Mutating a minibinder against a TetR family protein

The target is a Planococcaceae protein annotated as a transcriptional regulator with a Firmicutes-type TetR C-terminal domain.

Target sequence: MQFEDPRVIRTQTMLKEALLSLLVDGYELHQLSVQKVTKQAQLNRTTFYLHYEDLSDLQRQMTAEILQKVTVKITSLMHNTHNARQEQVIDLLNYLKEQWSIIFVLKQQSTLEQHLFTSFEQMIVVRRHHPMKPKRDMYIDSDIKTASIIGVMMWWLKSDTVHTAETIAQQIEQMNQH

Starting binder, a minibinder of 72 residues: MSEEERIEELLIELIEVFNSGGSFSEVSSIVNEIIEFIESSSLDDEIKFVYLLRLILILLANSDFFSDDDDQ

Predicted structure:
């Protein structure tokens, strides 16, 4: 691992924030150029090319960082006590919300939604092929719970709602307790 | 088998562990295996993210396993 010079980190951060800002403003990646991103970052094109080959390279490095941070947050969720897990869920939700503009641009929405629905269907299929969990009055069927959680998460991630990550985490927790 | 087929198998195994009432140790082991396999795979990062998001949703749908508030 290379030592990261503080000036390198700052410049990379400025370029990443500039790209994210432009995507949040509604630009599509194919509409952007190195010149437009560097103007947004108040840097010159030479500085950009010291760090990245092109915008695709910048995007790939941002994606790799998002992936790494997501895996760290999942790992943290798996290592914390149940008392701390709500806080870790909130942290994960906030991070996903913050990065959603990058995530959404990376893939067509329909492909992402199709993969999420596939996960739901797999959960139903697996349940049918195991000894049935007793259907008790106390609990929401896991299929309905899963569909509800997927729906809430996808709606929340895509919307400019006033609902906070804390509210969403609390709603998911309430759904799981039933 | 392909890398995606392997990830699918691990995700199904995780669901099976949840449905059978498996231990925290069993869940944690499978989750770590999924993460390590995704990270080391040759898949495009966007596909890796889709699988990580699927993992997150499975965990959230089963969060009562983690959020059992026993401090009553």
């Amino acid at each position: 691992m290379q030592f990261e010079d503080p000036r390198v980190i700052r410049t990379q951060t400025m370029l990443k924030e500039a790209l994210l800002s432009l995507l949040v403003d509604g630009y599509e990646l194919h509409q952007l150029s190195v010149q437009k991103v560097t103007k947004q970052a108040q840097l010159n094109r030479t500085t950009f090319y010291l760090h990245y080959e092109d915008l695709s390279d910048l995007q790939r490095q941002m994606t790799a960082e998002i992936l790494q941070k997501v895996t760290v947050k999942i790992t943290s969720l798996m290592h914390n006590t149940h008392n701390a897990r709500q806080e870790q869920v909130i942290d994960l939700l906030n991070y996903l919300k913050e990065q959603w503009s990058i995530i959404f641009v990376l893939k067509q929405q329909s492909t992402l939604e199709q993969h999420l629905f596939t996960s739901f269907e797999q959960m139903i299929v697996v349940r049918r092929h195991h000894p049935m969990k007793p259907k008790r009055d106390m609990y929401i069927d896991s299929d309905i719970k899963t569909a509800s959680i997927i729906g809430v998460m996808m709606w929340w991630l895509k919307s400019d709602t006033v609902h906070t990550a804390e509210t969403i985490a609390q709603q998911i927790e309430q759904m799981n307790q039933h | 088998m392909s890398e995606e087929e392997r990830i699918e198998e691990l995700l199904i195994e995780l669901i099976e562990v949840f449905n059978s009432g498996g231990s925290f140790s069993e869940v944690s082991s499978i989750v770590n295996e999924i993460i390590e396999f995704i990270e080391s795979s040759s898949l495009d990062d966007e596909i890796k993210f889709v699988y990580l998001l699927r993992l997150i949703l499975i965990l959230l749908a089963n969060s009562d396993f983690f959020s059992d508030d026993d401090d009553q």

All structures and outcomes here are computed predictions, and none has been measured in the lab.

1. Would D70Q be expected to raise or lower binding to the target? Neither; it likely leaves binding unchanged. D70, in the binder's tail, only grazes the target's H82, and glutamine finds no lasting partner. The negative charge here seems to contribute little. The starting design remains the baseline.

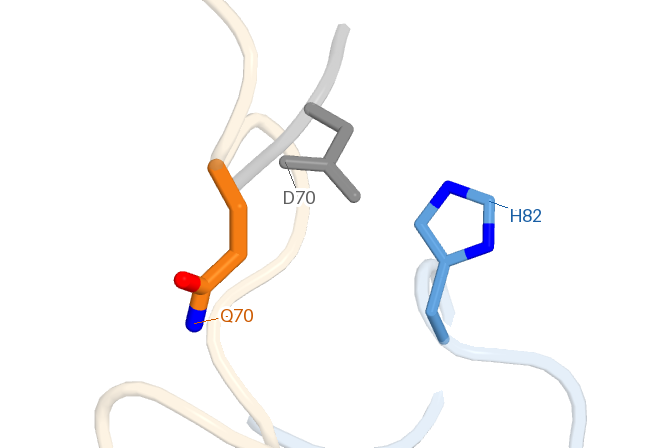
D70Q near the target's H82, with the old side chain in gray, the new one in orange and target residues in blue. In every panel, a dashed line is a polar contact in that particular model; the description keeps to bonds found in a majority of the models.

2. Which way does E16Y+I56V shift affinity? Sharply downward, the prediction says, and the pair is dropped. In the binder's first helix, position 16 trades the target's V126 for H130. In the third helix, valine still meets the target's I74 and L92, but with one carbon fewer than isoleucine. Poorer filling of that hydrophobic patch could be the cost, though the tyrosine may share the blame.

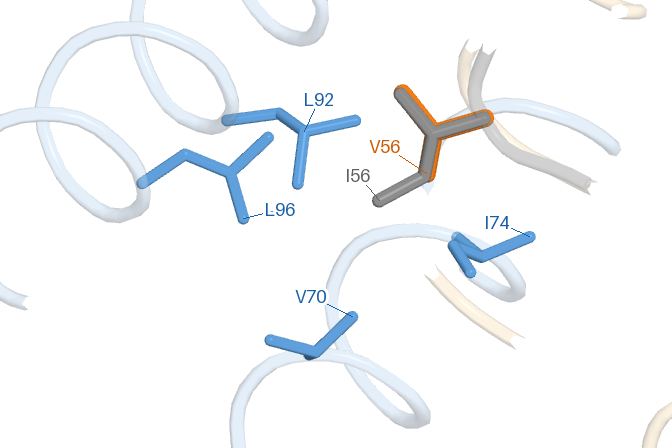
I56V beside the target's V70, I74, L92 and L96.

3. If we make E16Q+E46Q, do we lose affinity? No, predicted affinity is kept. Q16 only brushes the target's V126 and H130, where glutamate rested against V126. Position 46, early in the third helix, goes from having no steady partner to leaning on the target's L106. Neither acidic charge looks essential, but with no clear gain the baseline stays.

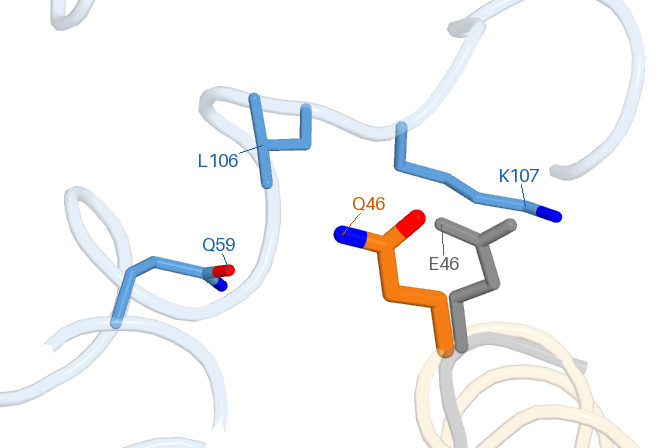
E46Q with the target's Q59, L106 and K107.

4. Is the binder worse than the baseline after L53Q+D68I? Yes, it is predicted to bind worse, so neither mutation is kept. L53, in the third helix, packs against the target's L112, whereas glutamine just skims W100, I103 and L112. The binder's F49 also loses the target's L96, and its E39 and L52 lose T71. In the tail, I68 swaps a faint contact with the target's H82 for a backbone hydrogen bond to R85. A polar amide among hydrophobic side chains is the likelier problem, and new bonds from the binder's E8 and R54 to the target's Q122 do not make up the loss.

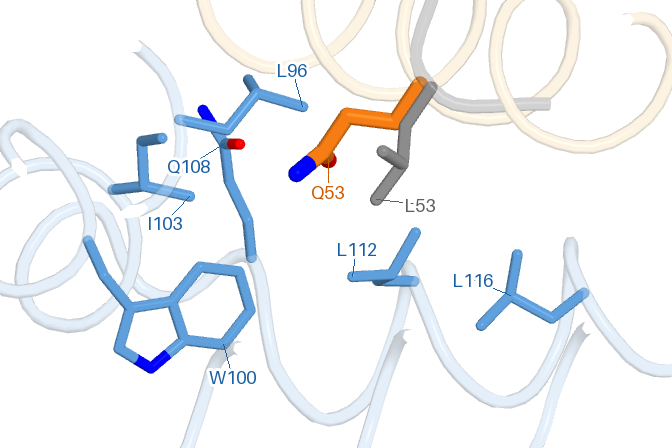
L53Q among the target's L96, W100, I103, Q108, L112 and L116.

5. Tighter or looser binding after K48F+R54S? Much looser, by prediction, and the baseline stands. Both sites are in the third helix, where K48 lies against the target's L67, and R54 runs along H115, L116 and S119 and hydrogen-bonds to S119. The variant cannot be placed reliably on the target, so its contacts are unknown. Serine is too short to reproduce arginine's reach, a plausible cause, but the new phenylalanine could also interfere.

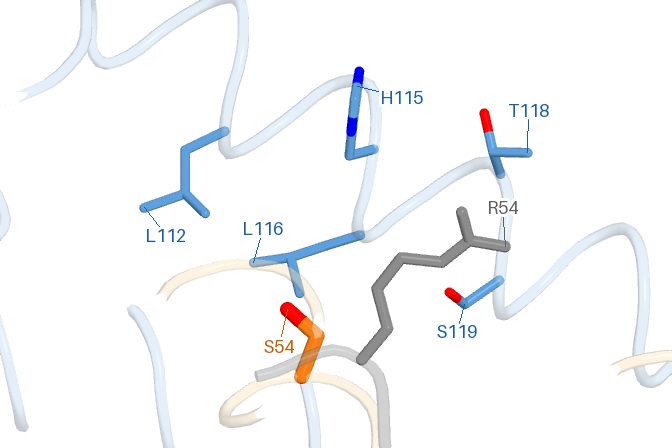
R54S, with the variant laid onto the earlier design's pose, near the target's L112, H115, L116, T118 and S119.

6. Does L52F push affinity up or down? Far down, in the prediction, and it is discarded. From the third helix, L52 fits against the target's L67, V70 and T71, while phenylalanine keeps only L67. The binder's I35 loses the target's T71 too, and its F49 loses L96, although I56 picks up that residue. This mutation comes alone, so the cost is its own. The site apparently cares about shape, and a broad, flat ring fits less well than branched leucine.

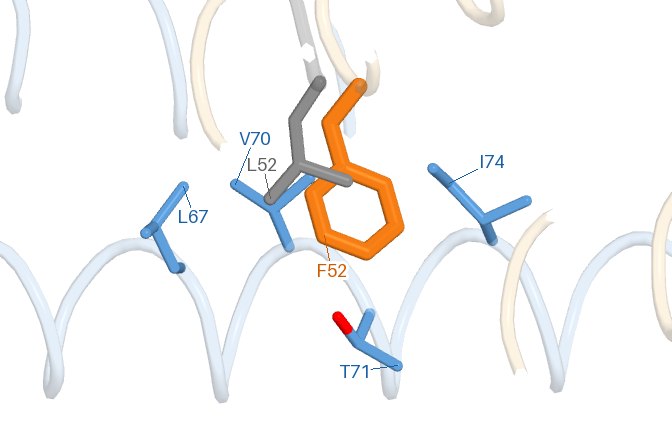
L52F against the target's L67, V70, T71 and I74.

7. Should K48M+D71S strengthen or weaken binding? Probably neither, and the baseline is unchanged. Methionine rests on the target's L67 just as lysine did, suggesting that a long, flexible chain serves at binder position 48 with or without a charge. Position 71, near the end of the tail, has no stable contact as aspartate or serine.

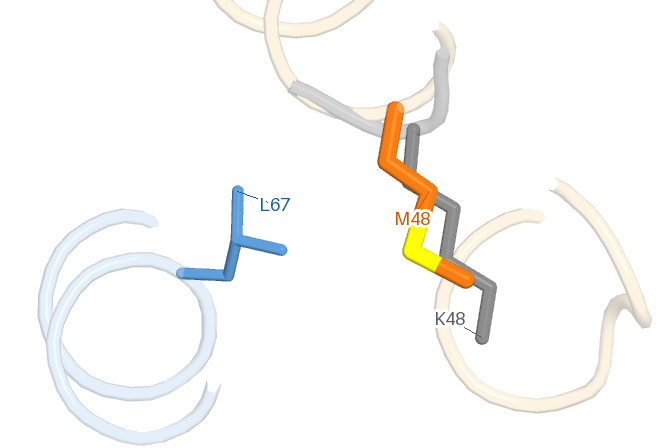
K48M next to the target's L67.

8. In which direction does F66W move affinity? Upward; affinity likely rises, and this becomes the baseline. F66, in the loop after the third helix, lies on the target's M78 and R85 and makes a backbone hydrogen bond to R85. Tryptophan settles elsewhere, against V89, I172, E173 and N176. Alongside it, the binder's S63 gains the target's N176 and its F65 gains R85. The benefit may come from how the whole loop sits, as much as from the ring itself.

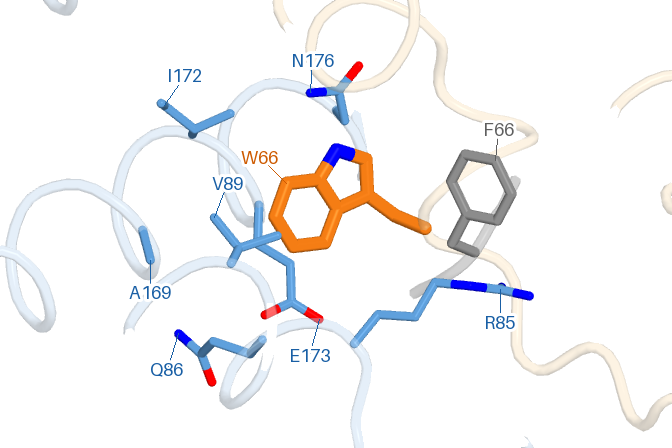
F66W with the target's R85, Q86, V89, A169, I172, E173 and N176.

9. Does L60Y+S67Q cost us affinity? Yes, predicted affinity falls steeply, and the pair is set aside. L60, near the end of the third helix, packs on the target's V89 and I172, with a backbone hydrogen bond to N176. Tyrosine adds L93 and A169 but loses that bond, while in the loop Q67 gives up serine's backbone bond to the target's R85. The binder shifts, and its S63 leaves the target's N176. Tyrosine may not fit the space that leucine occupies, though either mutation could be responsible.

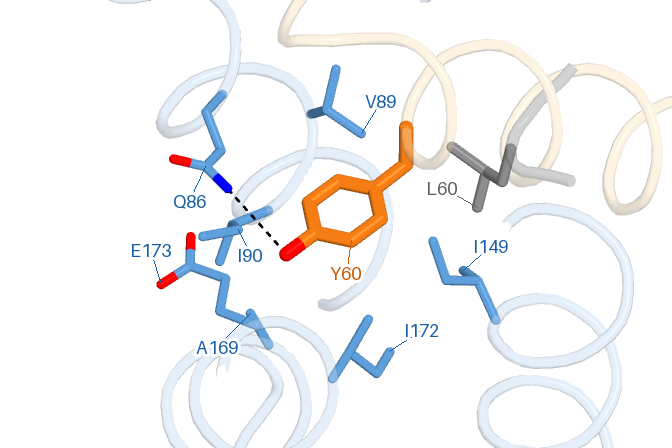
L60Y among the target's Q86, V89, I90, I149, A169, I172 and E173.

10. Does V50M+F65D leave us with a worse binder? No, it is expected to bind about the same, and the baseline holds. In the third helix, methionine keeps valine's contacts with the target's L112 and H115 and extends to T111. In the loop, aspartate abandons the packing of F65 on the target's L77, R85 and V89, along with its backbone bond to R85. New contacts from the binder's S63 and D64 to the target's N176 may compensate, or the ring may matter less than it appears to.

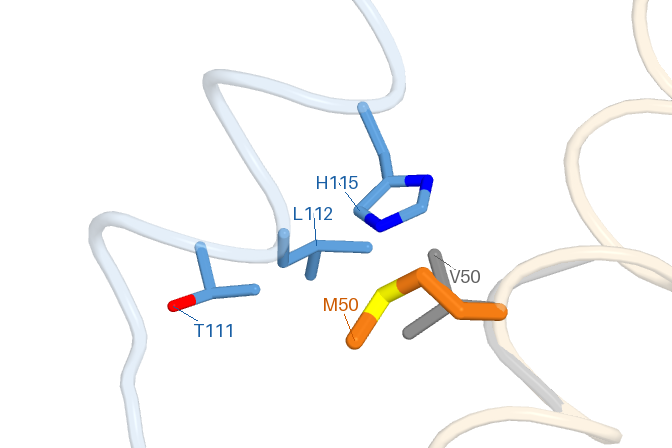
V50M beside the target's T111, L112 and H115.

11. Is binding tighter or looser with I56D+F65L? It is predicted to be far looser, and neither mutation goes forward. No dependable pose emerges to show what replaces the contacts of I56 with the target's I74 and L92, or of F65 with L77, R85 and V89. Binder position 65 has just tolerated a harsher change, so suspicion falls on I56D. Burying a carboxylate among hydrophobic residues is usually costly, and even valine here was part of a large loss.

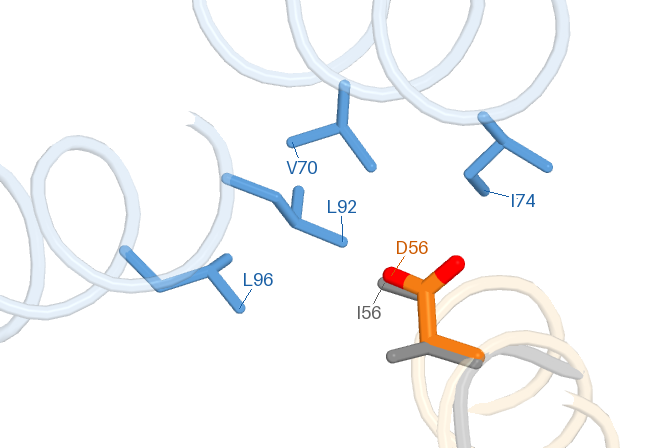
I56D, with the variant laid onto the earlier design's pose, near the target's V70, I74, L92 and L96.

12. Would E8H+W66V nudge affinity up or down? Neither way, the prediction suggests, so the baseline keeps E8 and W66. In the first helix, histidine preserves glutamate's hydrogen bond to the target's Q122. V66 touches the target's R85 and loses tryptophan's contacts with V89, I172, E173 and N176. Meanwhile the binder's L60 gains the target's M153, and its S63 switches from packing on N176 to hydrogen-bonding with it. A large ring at 66 therefore seems optional, and the contacts do not fully explain why tryptophan beats phenylalanine.

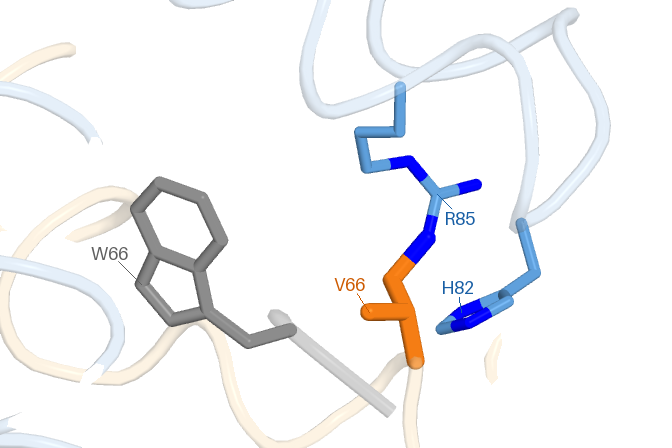
W66V, with the old binder laid onto the new pose, near the target's H82 and R85.

13. Can we expect E36D+A61S to raise or lower binding? Neither; binding likely stays level, and the baseline remains. Position 36, in the second helix, has no steady target partner with either acid. A61, at the end of the third helix, lightly touches the target's M123, K145, T146, I149 and N176, while serine shows a backbone hydrogen bond to K145. Either small residue appears to fit, and the added bond brings no evident benefit.

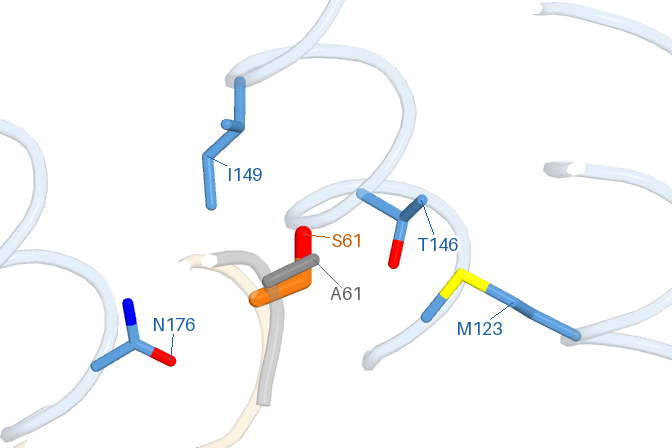
A61S with the target's M123, T146, I149 and N176.

14. Where does E46L+L60I send affinity? Downward; affinity likely drops, and the pair is not kept. L46 moves from the target's L106 to K107, L112 and H115. I60 retains V89 and I172 and adds L93, but loses the backbone bond to N176. The pose shifts, bringing the binder's D64 near the target's E173, where like charges would repel. Both replacements for L60 have come with a displaced binder and the loss of that bond, hinting that leucine's shape matters, though neither was tried alone.

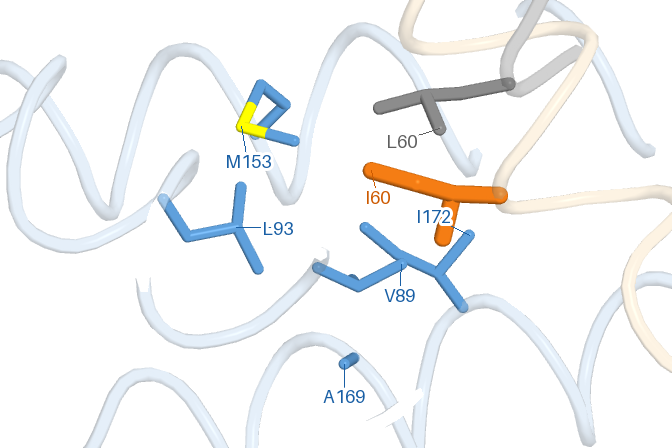
L60I among the target's V89, L93, M153, A169 and I172.

15. If we make F49L+L57F, is any affinity lost? No, we are predicted to gain it, and both third-helix mutations join the baseline. F49 touches the target's L67, L96, W100 and I103, whereas the smaller leucine sits against I66, L67 and V70. F57 keeps leucine's contacts with the target's I150 and M153 and extends to L116, M154 and L157. The binder's R54 also gains the target's L116 and T118. The ring plausibly fills a roomy hydrophobic pocket, but the credit cannot be divided between the two mutations.

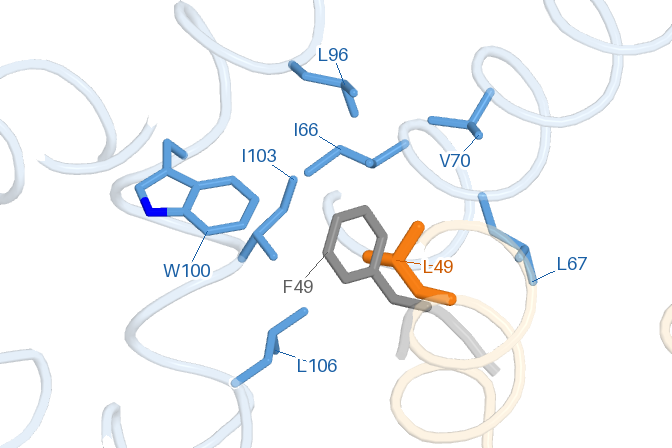
F49L with the target's I66, L67, V70, L96, W100, I103 and L106.

The best design overall carries F49L+L57F+F66W. It has a confidently modelled interface and is predicted to bind better than the starting binder.

Final sequence: MSEEERIEELLIELIEVFNSGGSFSEVSSIVNEIIEFIESSSLDDEIKLVYLLRLIFILLANSDFWSDDDDQ

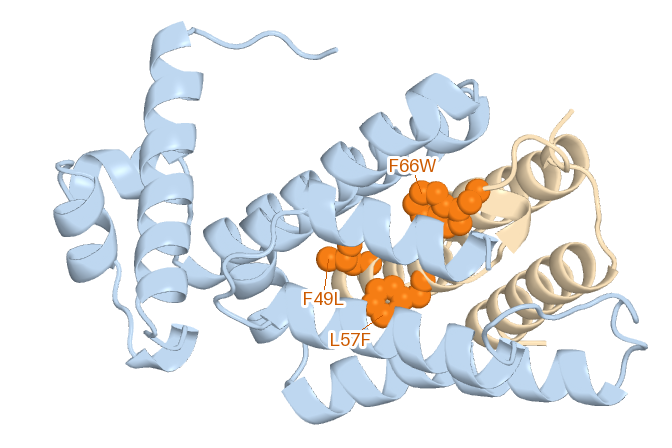
The whole final complex, with the target in pale blue, the binder in pale orange and side chains that differ from the start as orange spheres.

For this target, the predictions favor a well-fitted hydrophobic face on the binder's third helix. The clearest preference is for leucine at 52, against the target's L67, V70, T71 and I74. Paired mutations also support leucine at 53 near the target's L96, isoleucine at 56 against I74 and L92, and leucine at 60 against V89 and M153. Leucine at 49 and phenylalanine at 57 are favored together, with the ring facing the target's L116, I150, M153, M154 and L157.

Beside that face, the predictions support a long, hydrogen-bonding arginine at 54, reaching the target's S119 and Q122. In the loop, tryptophan at 66 is preferred to phenylalanine, although valine does about as well when paired with E8H. Binder positions 8, 36, 50, 61, 65, 70 and 71 look more forgiving, and 16, 46 and 48 each accept a conservative change.

The main thing to avoid is an aromatic ring at 52. With less certainty, the predictions also argue against polar or charged residues at 53 and 56, shorter side chains at 54 and 56, and tyrosine or isoleucine at 60.